Designing an antibody Fv against a gammaproteobacterial regulatory protein

The target was a regulatory protein from Gammaproteobacteria, with the sequence: MTLSNLLDLVGVPKVASLCGISQRAVYKWRKSNSLPRTEYTDETNYSVVLSEALNGEYSADFIKEIGKPIKN

The starting Fv, numbered sequentially along each chain, was: VH: QVQLVQSGAEVKKPGASVKVSCKASGYTFTNYYMHWVRQAPGQGLEWMGTIDPKYDMPNYAQKFQGRVSMTRDTSTSTVYMELSSLRYEDTAVYYCARDLGSLYGPDPPDIVLVIGYWGQGTLVTVSS VL: QSVLTQPASVSGSPGQSITISCTGTSSDVGDLDFVSWYQQHPGKAPKLMIYEVNKRPSGVSSRFSGSKSGNTASLTISGLQAEDEADYYCFSDTDYDEDVFGGGTKLTVL

Here is the predicted structure of the unmutated complex.
């Protein structure tokens, strides 16, 4: 399971709506296969929102781990 | 061929509003974000925001929140930027510019977050 | 102050190579993975020269190249020509779903 595949399971327009961000930002996450820096500073809770959108099938901690930037 | 044709120059008084139009042609209007970028005389480029023309959903730079409105009319393939409560420092050339990323199709976009095609610019002068 | 810092000016002689830097001055710009570069001649709209760090759109000379290291992106112009005299801007997204231009660099060809 990759973050990109998980975003596709929810659907890009739905991710954007639920997270309160533009679809451009979601496509950025999809292309980089990573969540933004603010998720890892706990400024945002996107991993929780995505977990809830998938009815808890994937935990927020799991989503946060697969969304972690591989290289700076 | 992608073309972005903007409305003509405007002269406005402080406190007024201006609405600049940008007519797009040569591509599927609803598949690409439109940016608005301005440039004061002798100054650098300043990003103002984008609009998703499919859903009429703008995203504004924080500096302009509360003063800017970006809209579109799909029947004429036209985007609009309205800036209210004009100040002398709002004197600038205002550009519309199309993103290169096609956001709506059977495959994920290959290019994202890139401004590719620019309108000719619209000079807005704020003067008493 | 600008979130992306560029030198105000750079200069070079015809035939030389020059490099223009673009540095994120806050962590909010991240690693500049989506940085693009724009050339602007006086009185004209900007033109895209480089996107996604190092990719050239069709019609842009191979004399233009891009790179990054950490939070600094670089535009390199080799074989400098008089027509390269222009203003150059880097452009990137931020962590807050906003885009930003660098302050711009005036390139003078001497």
């Amino acid at each position: 399971m990759t973050l990109s595949n998980l975003l596709d399971l929810v659907g890009v327009p739905k991710v954007a709506s639920l997270c309160g961000i533009s679809q451009r930002a979601v496509y950025k996450w999809r292309k980089s296969n990573s969540l933004p820096r603010t998720e890892y500073t706990d400024e945002t809770n996107y991993s929780v929102v995505l977990s809830e959108a998938l009815n808890g099938e994937y935990s927020a901690d799991f989503i946060k781990e697969i969304g972690k930037p591989i290289k700076n | 061929q992608v073309q972005l044709v903007q409305s003509g120059a405007e002269v406005k008084k402080p406190g007024a509003s201006v609405k600049v139009s940008c007519k797009a042609s040569g591509y599927t209007f609803t598949n690409y974000y439109m940016h608005w970028v301005r440039q004061a005389p002798g100054q650098g480029l300043e990003w103002m925001g984008t609009i998703d023309p499919k859903y009429d959903m703008p995203n504004y730079a924080q500096k302009f929140q509360g003063r800017v409105s970006m809209t579109r009319d799909t029947s004429t393939s036209t985007v609009y930027m309205e800036l209210s409560s004009l100040r002398y420092e709002d004197t600038a050339v205002y550009y519309c510019a199309r993103d290169l990323g096609s956001l709506y199709g059977p495959d994920p976009p290959d290019i994202v977050l890139v401004i590719g095609y620019w309108g000719q610019g619209t000079l807005v002068t704020v003067s008493s | 102050q600008s979130v992306l810092t560029q030198p105000a000016s750079v200069s070079g002689s015809p035939g030389q190579s020059i490099t223009i830097s673009c540095t994120g001055t806050s962590s909010d710009v991240g690693d500049l993975d989506f940085v693009s570069w724009y050339q602007q001649h006086p009185g004209k709209a900007p033109k895209l020269m480089i996107y996604e760090v190092n990719k050239r759109p069709s019609g842009v000379s191979s004399r233009f190249s891009g790179s990054k290291s950490g939070n600094t992106a670089s535009l390199t112009i080799s074989g400098l020509q008089a027509e390269d005299e222009a203003d150059y801007y880097c452009f990137s997204d931020t962590d807050y779903d906003e885009d930003v231009f660098g302050g711009g660099t005036k390139l003078t060809v001497l």

All structures and effects on binding described here were computed, and none was confirmed by experiment.

The first candidate combined heavy-chain L103V and L113F in CDR-H3 with light-chain D33E in CDR-L1 and D93S in CDR-L3. It was predicted to bind better and became the current lead. Like the leucine before it, heavy-chain F113 lay against target R24 and K28, whose long side chains can suit a flat ring. Heavy-chain V103 still met target Y27, although a backbone hydrogen bond was gone. Light-chain S93 replaced a salt bridge to target K28 with a hydrogen bond, and E33 just reached target S32. No single substitution could be credited.

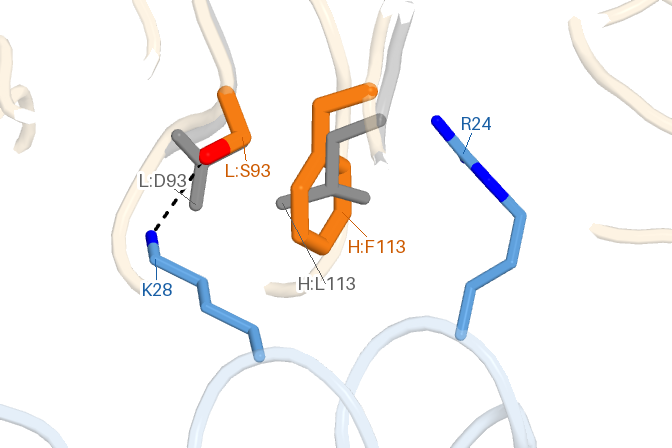
Heavy-chain L113F and light-chain D93S beside target R24 and K28, with old side chains in gray, new ones in orange and target residues in blue. The close-ups each come from a single predicted structure, whose polar contacts are dashed; the description keeps to bonds found in a majority of the models.

With heavy-chain M57Y in CDR-H2 and light-chain D99E in CDR-L3, predicted affinity fell. The tyrosine grazed target I21 and S22, where methionine had made no steady contact. The longer glutamate kept the salt bridge to target R24 and added another to K28. These apparent gains did not explain the decline.

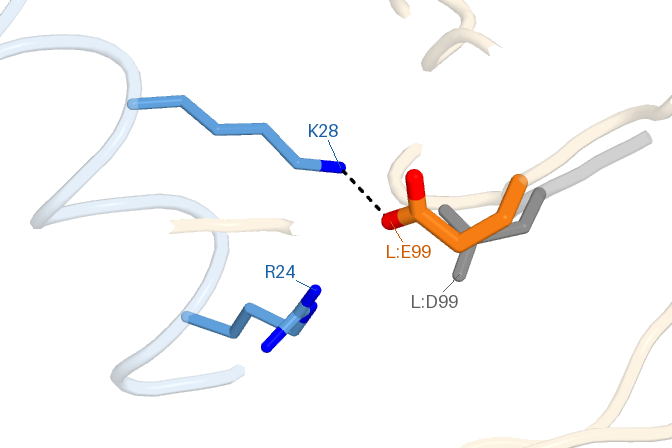
Light-chain D99E with target R24 and K28.

Heavy-chain V103D and light-chain S93L were predicted to impair binding severely. The complex could not be modelled reliably, so only the former contacts offered clues. Aspartate put a charge where valine had rested against target Y27, and leucine could not supply serine's hydrogen bond to target K28.

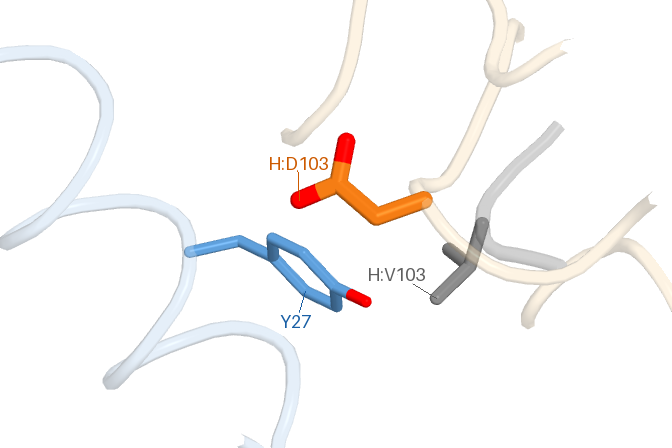
Heavy-chain V103D near target Y27, with the candidate laid onto the earlier design's pose.

The next candidate, carrying heavy-chain D52E in CDR-H2 and light-chain D28W in CDR-L1, was predicted to bind worse. Light-chain D28 had formed a salt bridge with target R37, whereas the uncharged tryptophan found no steady partner. The heavy-chain substitution gave up only a faint contact with target Q23, making the lost charge pair the likelier cause.

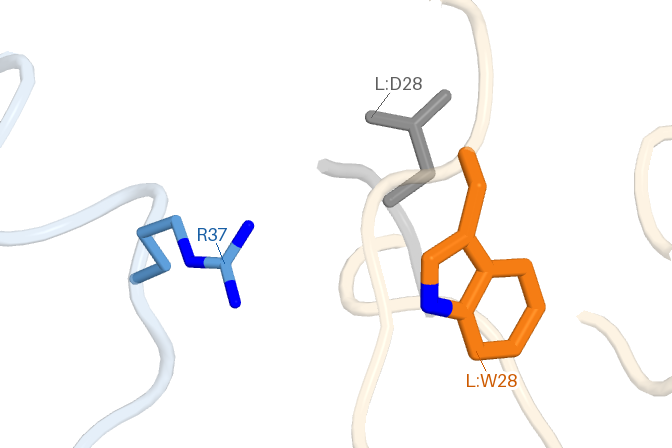
Light-chain D28W with target R37.

Heavy-chain P53A and M57Y in CDR-H2, together with V103F, improved the modelled interface, and this candidate became the current lead. Valine had reached only target Y27, but phenylalanine spread across Q23, R24 and Y27, suggesting that this helical surface had room for a broad ring. Heavy-chain Y57 settled against target S22, while position 53 remained out of contact. Nearby, heavy-chain P109 gained a backbone hydrogen bond to target Y27. Y57 had now appeared in both a losing and a winning candidate, so its own contribution was uncertain.

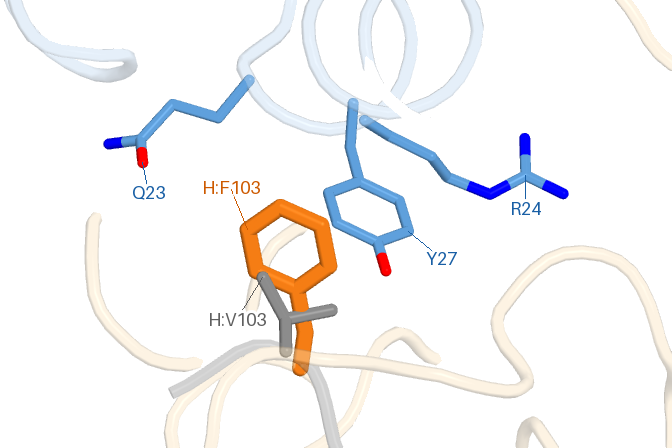
Heavy-chain V103F with target Q23, R24 and Y27.

Predicted binding was sharply reduced by light-chain S27E and F34T in CDR-L1, combined with S93A. No dependable arrangement of the complex emerged. In the current lead, light-chain S27 had contacted target R37, F34 had covered target K28 and K31, and S93 had hydrogen-bonded to target K28. Removing both a ring and a hydroxyl may have left K28 poorly supported.

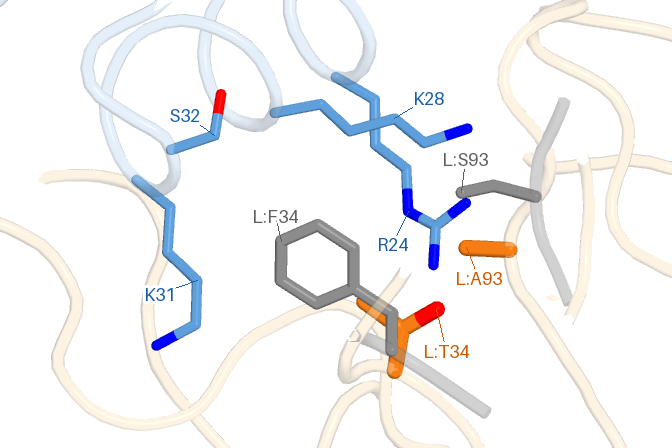
Light-chain F34T and S93A with target R24, K28, K31 and S32.

Heavy-chain Y33F in CDR-H1 and F113V were tried alongside light-chain S93I and Y96F in CDR-L3, and the modelled interface deteriorated. Heavy-chain F33 still lay against target R24, but the small V113 scarcely reached R24 or K28. Light-chain I93 touched target K28 without a hydrogen bond. Light-chain F96 stayed against target T38 but, lacking tyrosine's hydroxyl, lost the hydrogen bonds to R37 and E43.

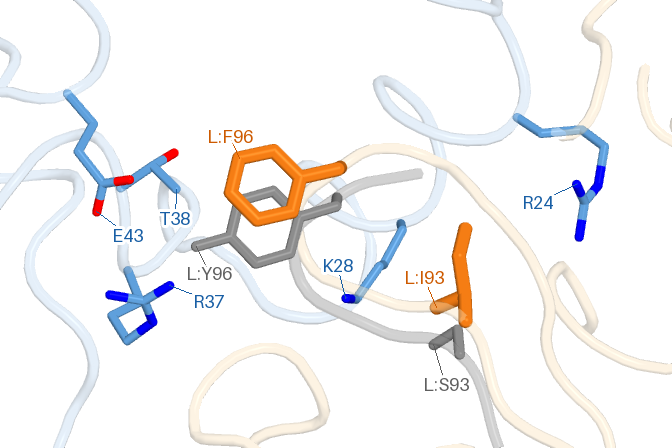
Light-chain Y96F and S93I with target R24, K28, R37, T38 and E43.

A candidate with heavy-chain P109H in CDR-H3 and light-chain D95E in CDR-L3 was predicted to bind far worse. The histidine lost proline's contacts with target Y27 and merely brushed R30. Light-chain D95 had formed salt bridges with target K28 and R37; glutamate made neither, instead lying against R37 and hydrogen-bonding to its backbone. The Fv also shifted, breaking the salt bridge between heavy-chain D110 and target K31. Keeping a charge had not been enough to keep its pairings.

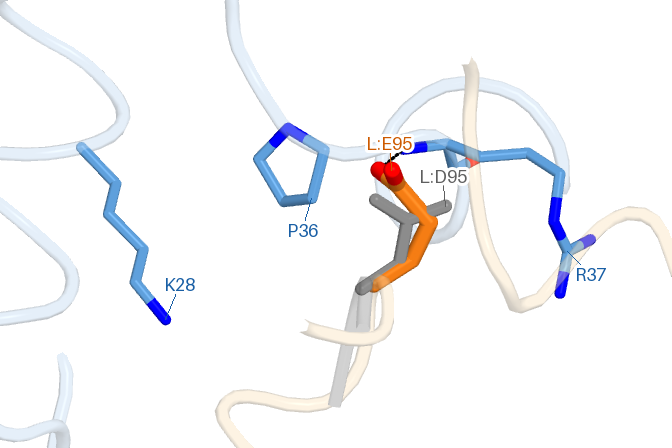
Light-chain D95E with target K28, P36 and R37.

Predicted affinity dropped steeply with heavy-chain T50A in CDR-H2 and F113I, plus light-chain T94R and D97S in CDR-L3. The Fv could not be placed with confidence. Heavy-chain T50 had been marginal, but F113 had covered target R24 and K28. Light-chain D97 had hydrogen-bonded to both the side chain and backbone of target S22. Light-chain T94 had bonded through its backbone to target K28, so an arginine there may have been repelled.

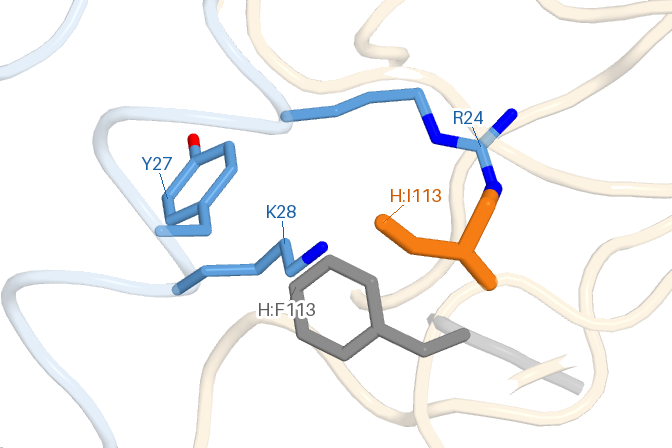
Heavy-chain F113I with target R24, Y27 and K28.

Heavy-chain D110A and F113L, with light-chain D28N and D97G, were predicted to impair binding greatly. The model gave no trustworthy complex. Besides losing the heavy-chain ring, this candidate lacked the acids that had engaged target K31 (heavy-chain D110), R37 (light-chain D28) and S22 (light-chain D97). Leucine at heavy-chain 113 had been accommodated in the starting design, so it was unlikely to be the whole explanation.

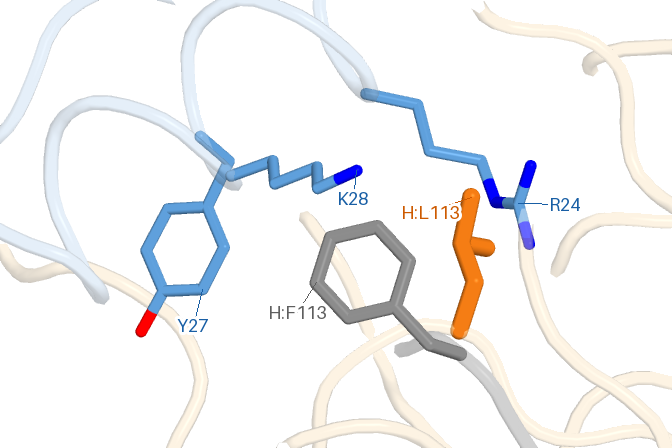
Heavy-chain F113L near target R24, Y27 and K28, with the candidate superposed on the earlier design's pose.

Heavy-chain F103H, light-chain E52T in CDR-L2 and light-chain Y96L together reduced predicted binding. The more polar histidine kept only a slight contact with target Y27. Threonine lost the salt bridge to target K31, and leucine lost the tyrosine's hold on target R37, T38 and E43. The Fv moved, and heavy-chain D110 also let go of target K31.

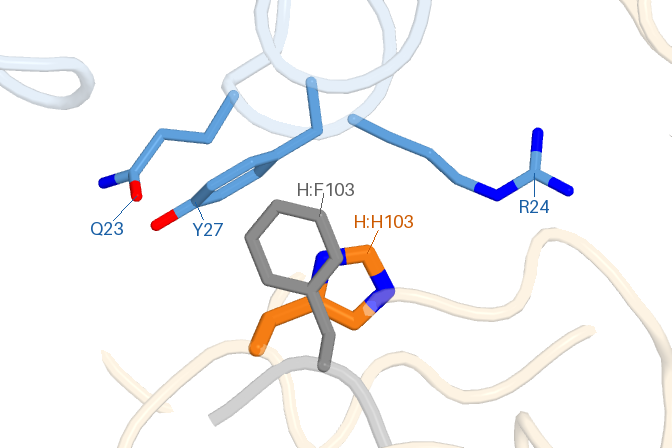
Heavy-chain F103H with target Q23, R24 and Y27.

The modelled interface deteriorated with heavy-chain T50S and Y104D, the latter in CDR-H3. The tyrosine had lain against target Q23 and the threonine had grazed R24, but neither replacement made steady contact. Neighbouring heavy-chain F103 lost Q23 and R24 as well, hinting that Y104 helped to seat the loop.

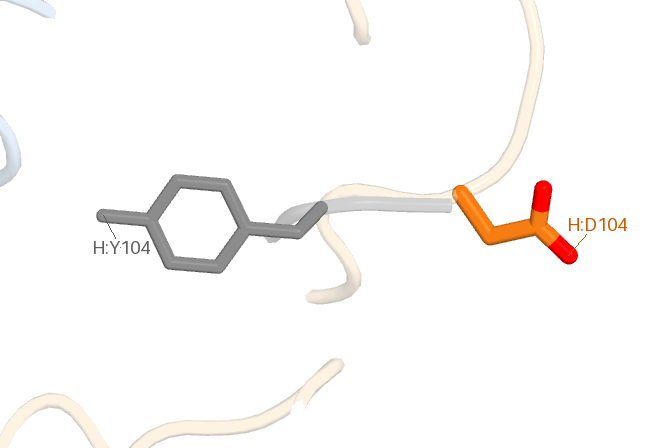
Heavy-chain Y104D, with the old binder laid onto the new pose and no target residue close enough to be drawn.

Heavy-chain P58A in CDR-H2 and V114A in CDR-H3 raised predicted affinity, and this candidate became the current lead. Neither original residue had steadily touched the target, and afterwards only A114 came marginally near target R24. The larger changes lay elsewhere. Heavy-chain Y33 gained a hydrogen bond to the backbone of target R24, while heavy-chain I111 met target Y27 and bonded through its backbone to K31. Heavy-chain P109 left target Y27, and F103 left target Q23. The alanines may have acted indirectly, by letting the loops settle differently.

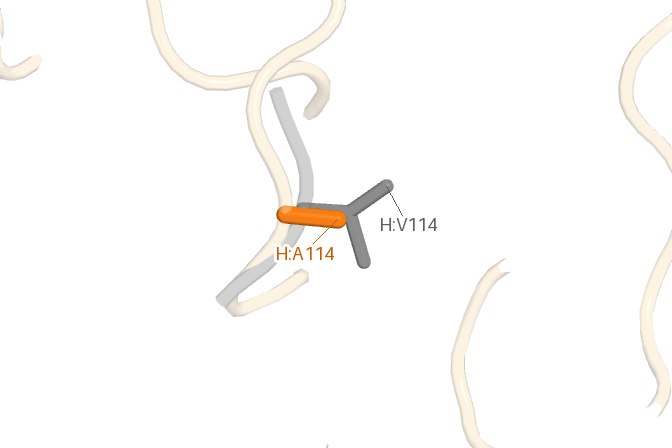
Heavy-chain V114A, with no target residue near enough to be drawn.

Light-chain D28P, S93Y, Y96W and D99V gave a candidate predicted to bind much worse. Its placement on the target was unresolved. Light-chain D28 had paired with target R37, and D99 with target R24 and K28, interactions that proline and valine could not provide. The larger rings may also have crowded target K28 and disturbed the hydrogen bonds to target R37 and E43.

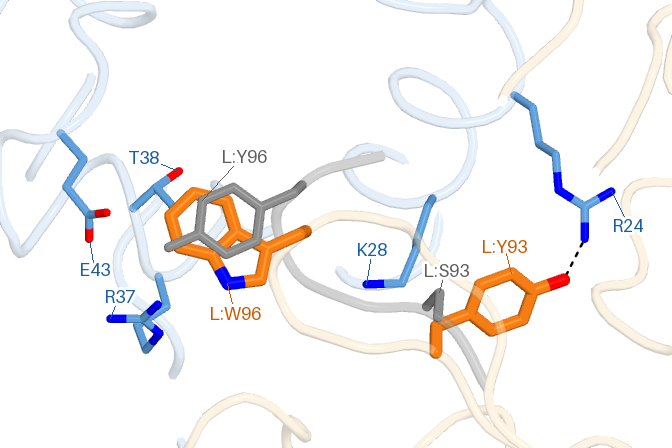
Light-chain Y96W and S93Y with target R24, K28, R37, T38 and E43.

When heavy-chain H35W in CDR-H1 was combined with heavy-chain Y104T and A114D, predicted affinity fell a long way. Tryptophan made fuller contact with target R24 than histidine had, but threonine lost the tyrosine's packing and hydrogen bond with target Q23. Heavy-chain D114 only skimmed target R24 and formed no salt bridge. Light-chain K55 also came close to the like charge of target K31. More contact with R24 evidently did not offset the other changes.

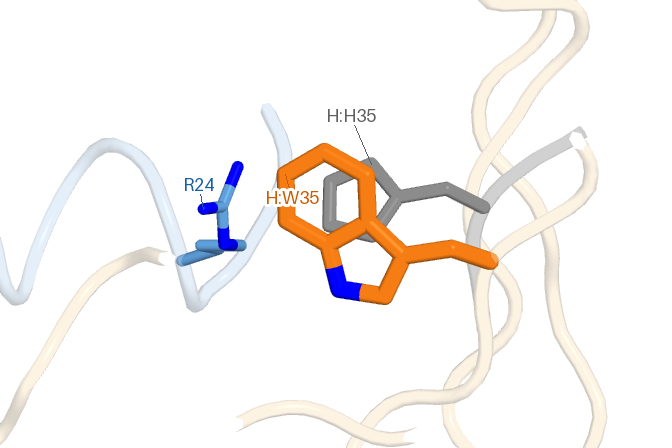
Heavy-chain H35W with target R24.

Heavy-chain D52N, Y57R and I111F, with light-chain F34L, made the modelled interface much worse. Heavy-chain F111 preserved the isoleucine's contacts, and N52 lost only a slight touch on target Q23. Heavy-chain R57, however, abandoned target I21 and S22 and just grazed Q23, while light-chain L34 kept target K28 but lost K31. Heavy-chain Y33 and F103 also loosened their hold on target R24. The loss of aromatic surface at heavy-chain 57 and light-chain 34 was a plausible cause.

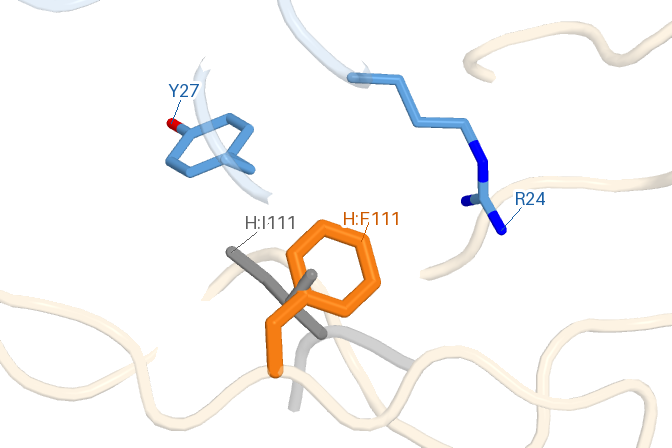
Heavy-chain I111F with target R24 and Y27.

Predicted binding was greatly reduced by heavy-chain Y33L and D99G, the latter in CDR-H3, together with light-chain Y96N and D99Y. No reliable complex was obtained. Heavy-chain D99 and light-chain D99 had both formed salt bridges with target R24, and heavy-chain Y33 had lain against it, so that arginine probably lost much of its support. Asparagine was also unlikely to span target R37, T38 and E43 as light-chain Y96 had.

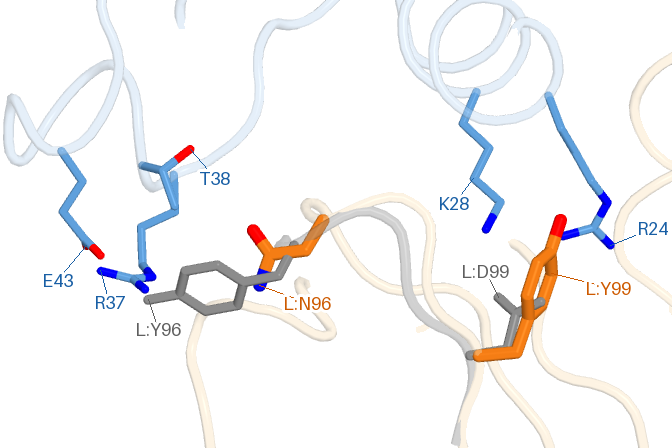
Light-chain Y96N and D99Y near target R24, K28, R37, T38 and E43, with the candidate laid onto the earlier design's pose.

With heavy-chain N31D in CDR-H1 and light-chain K55E in CDR-L2, predicted binding was essentially unchanged, and the current lead was kept. Neither position made steady contact before or after. Extra negative charge seemed to offer little without a partner in reach.

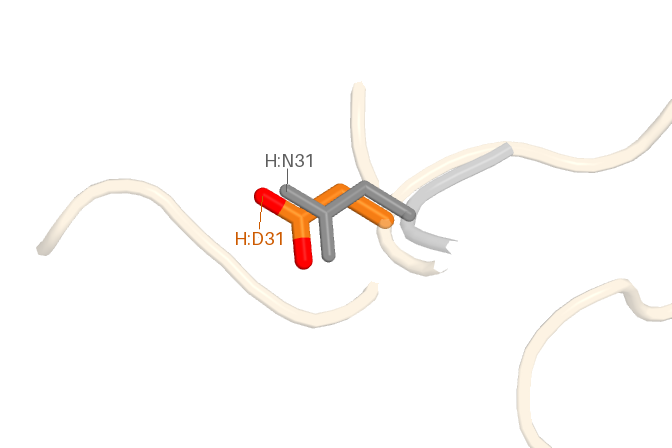
Heavy-chain N31D, with no target residue close enough to be shown.

The best design overall carried heavy-chain P53A, M57Y, P58A, L103F, L113F and V114A, and light-chain D33E and D93S. It was predicted to bind far better than the starting Fv, with a confidently modelled interface. Its sequence was: VH: QVQLVQSGAEVKKPGASVKVSCKASGYTFTNYYMHWVRQAPGQGLEWMGTIDAKYDYANYAQKFQGRVSMTRDTSTSTVYMELSSLRYEDTAVYYCARDLGSFYGPDPPDIVFAIGYWGQGTLVTVSS VL: QSVLTQPASVSGSPGQSITISCTGTSSDVGDLEFVSWYQQHPGKAPKLMIYEVNKRPSGVSSRFSGSKSGNTASLTISGLQAEDEADYYCFSSTDYDEDVFGGGTKLTVL

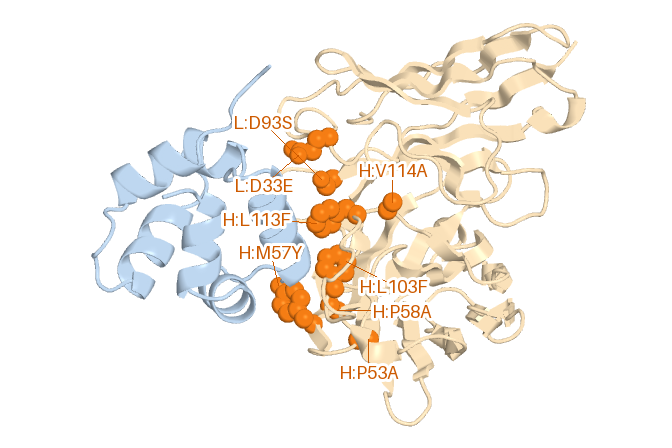
The final complex, with the target in pale blue, the binder in pale orange and side chains that differ from the start as orange spheres.

Although substitutions were never tested singly, the predictions favored a consistent pattern of acids paired with the target's basic residues. Heavy-chain D99 and light-chain D99 held target R24, with the latter also reaching K28. Light-chain E52 met target K31, and light-chain D28 and D95 met target R37. Light-chain D97 supplied hydrogen bonds to target S22.

They also favored aromatic rings over the target's helical face: heavy-chain Y33, F103 and F113 and light-chain F34 across target R24, Y27, K28 and K31, and heavy-chain Y55, Y57 and Y104 along target I21 to Q23. Tyrosine suited light-chain 96, where it could both cover target T38 and hydrogen-bond to R37 and E43. Small residues fared best at light-chain 93 (serine) and heavy-chain 58 and 114 (alanine). The changes to avoid, on these predictions, were removing paired acids, lengthening light-chain D95 or D99, exchanging the contacting rings for smaller or charged side chains, and putting bulk at light-chain 93.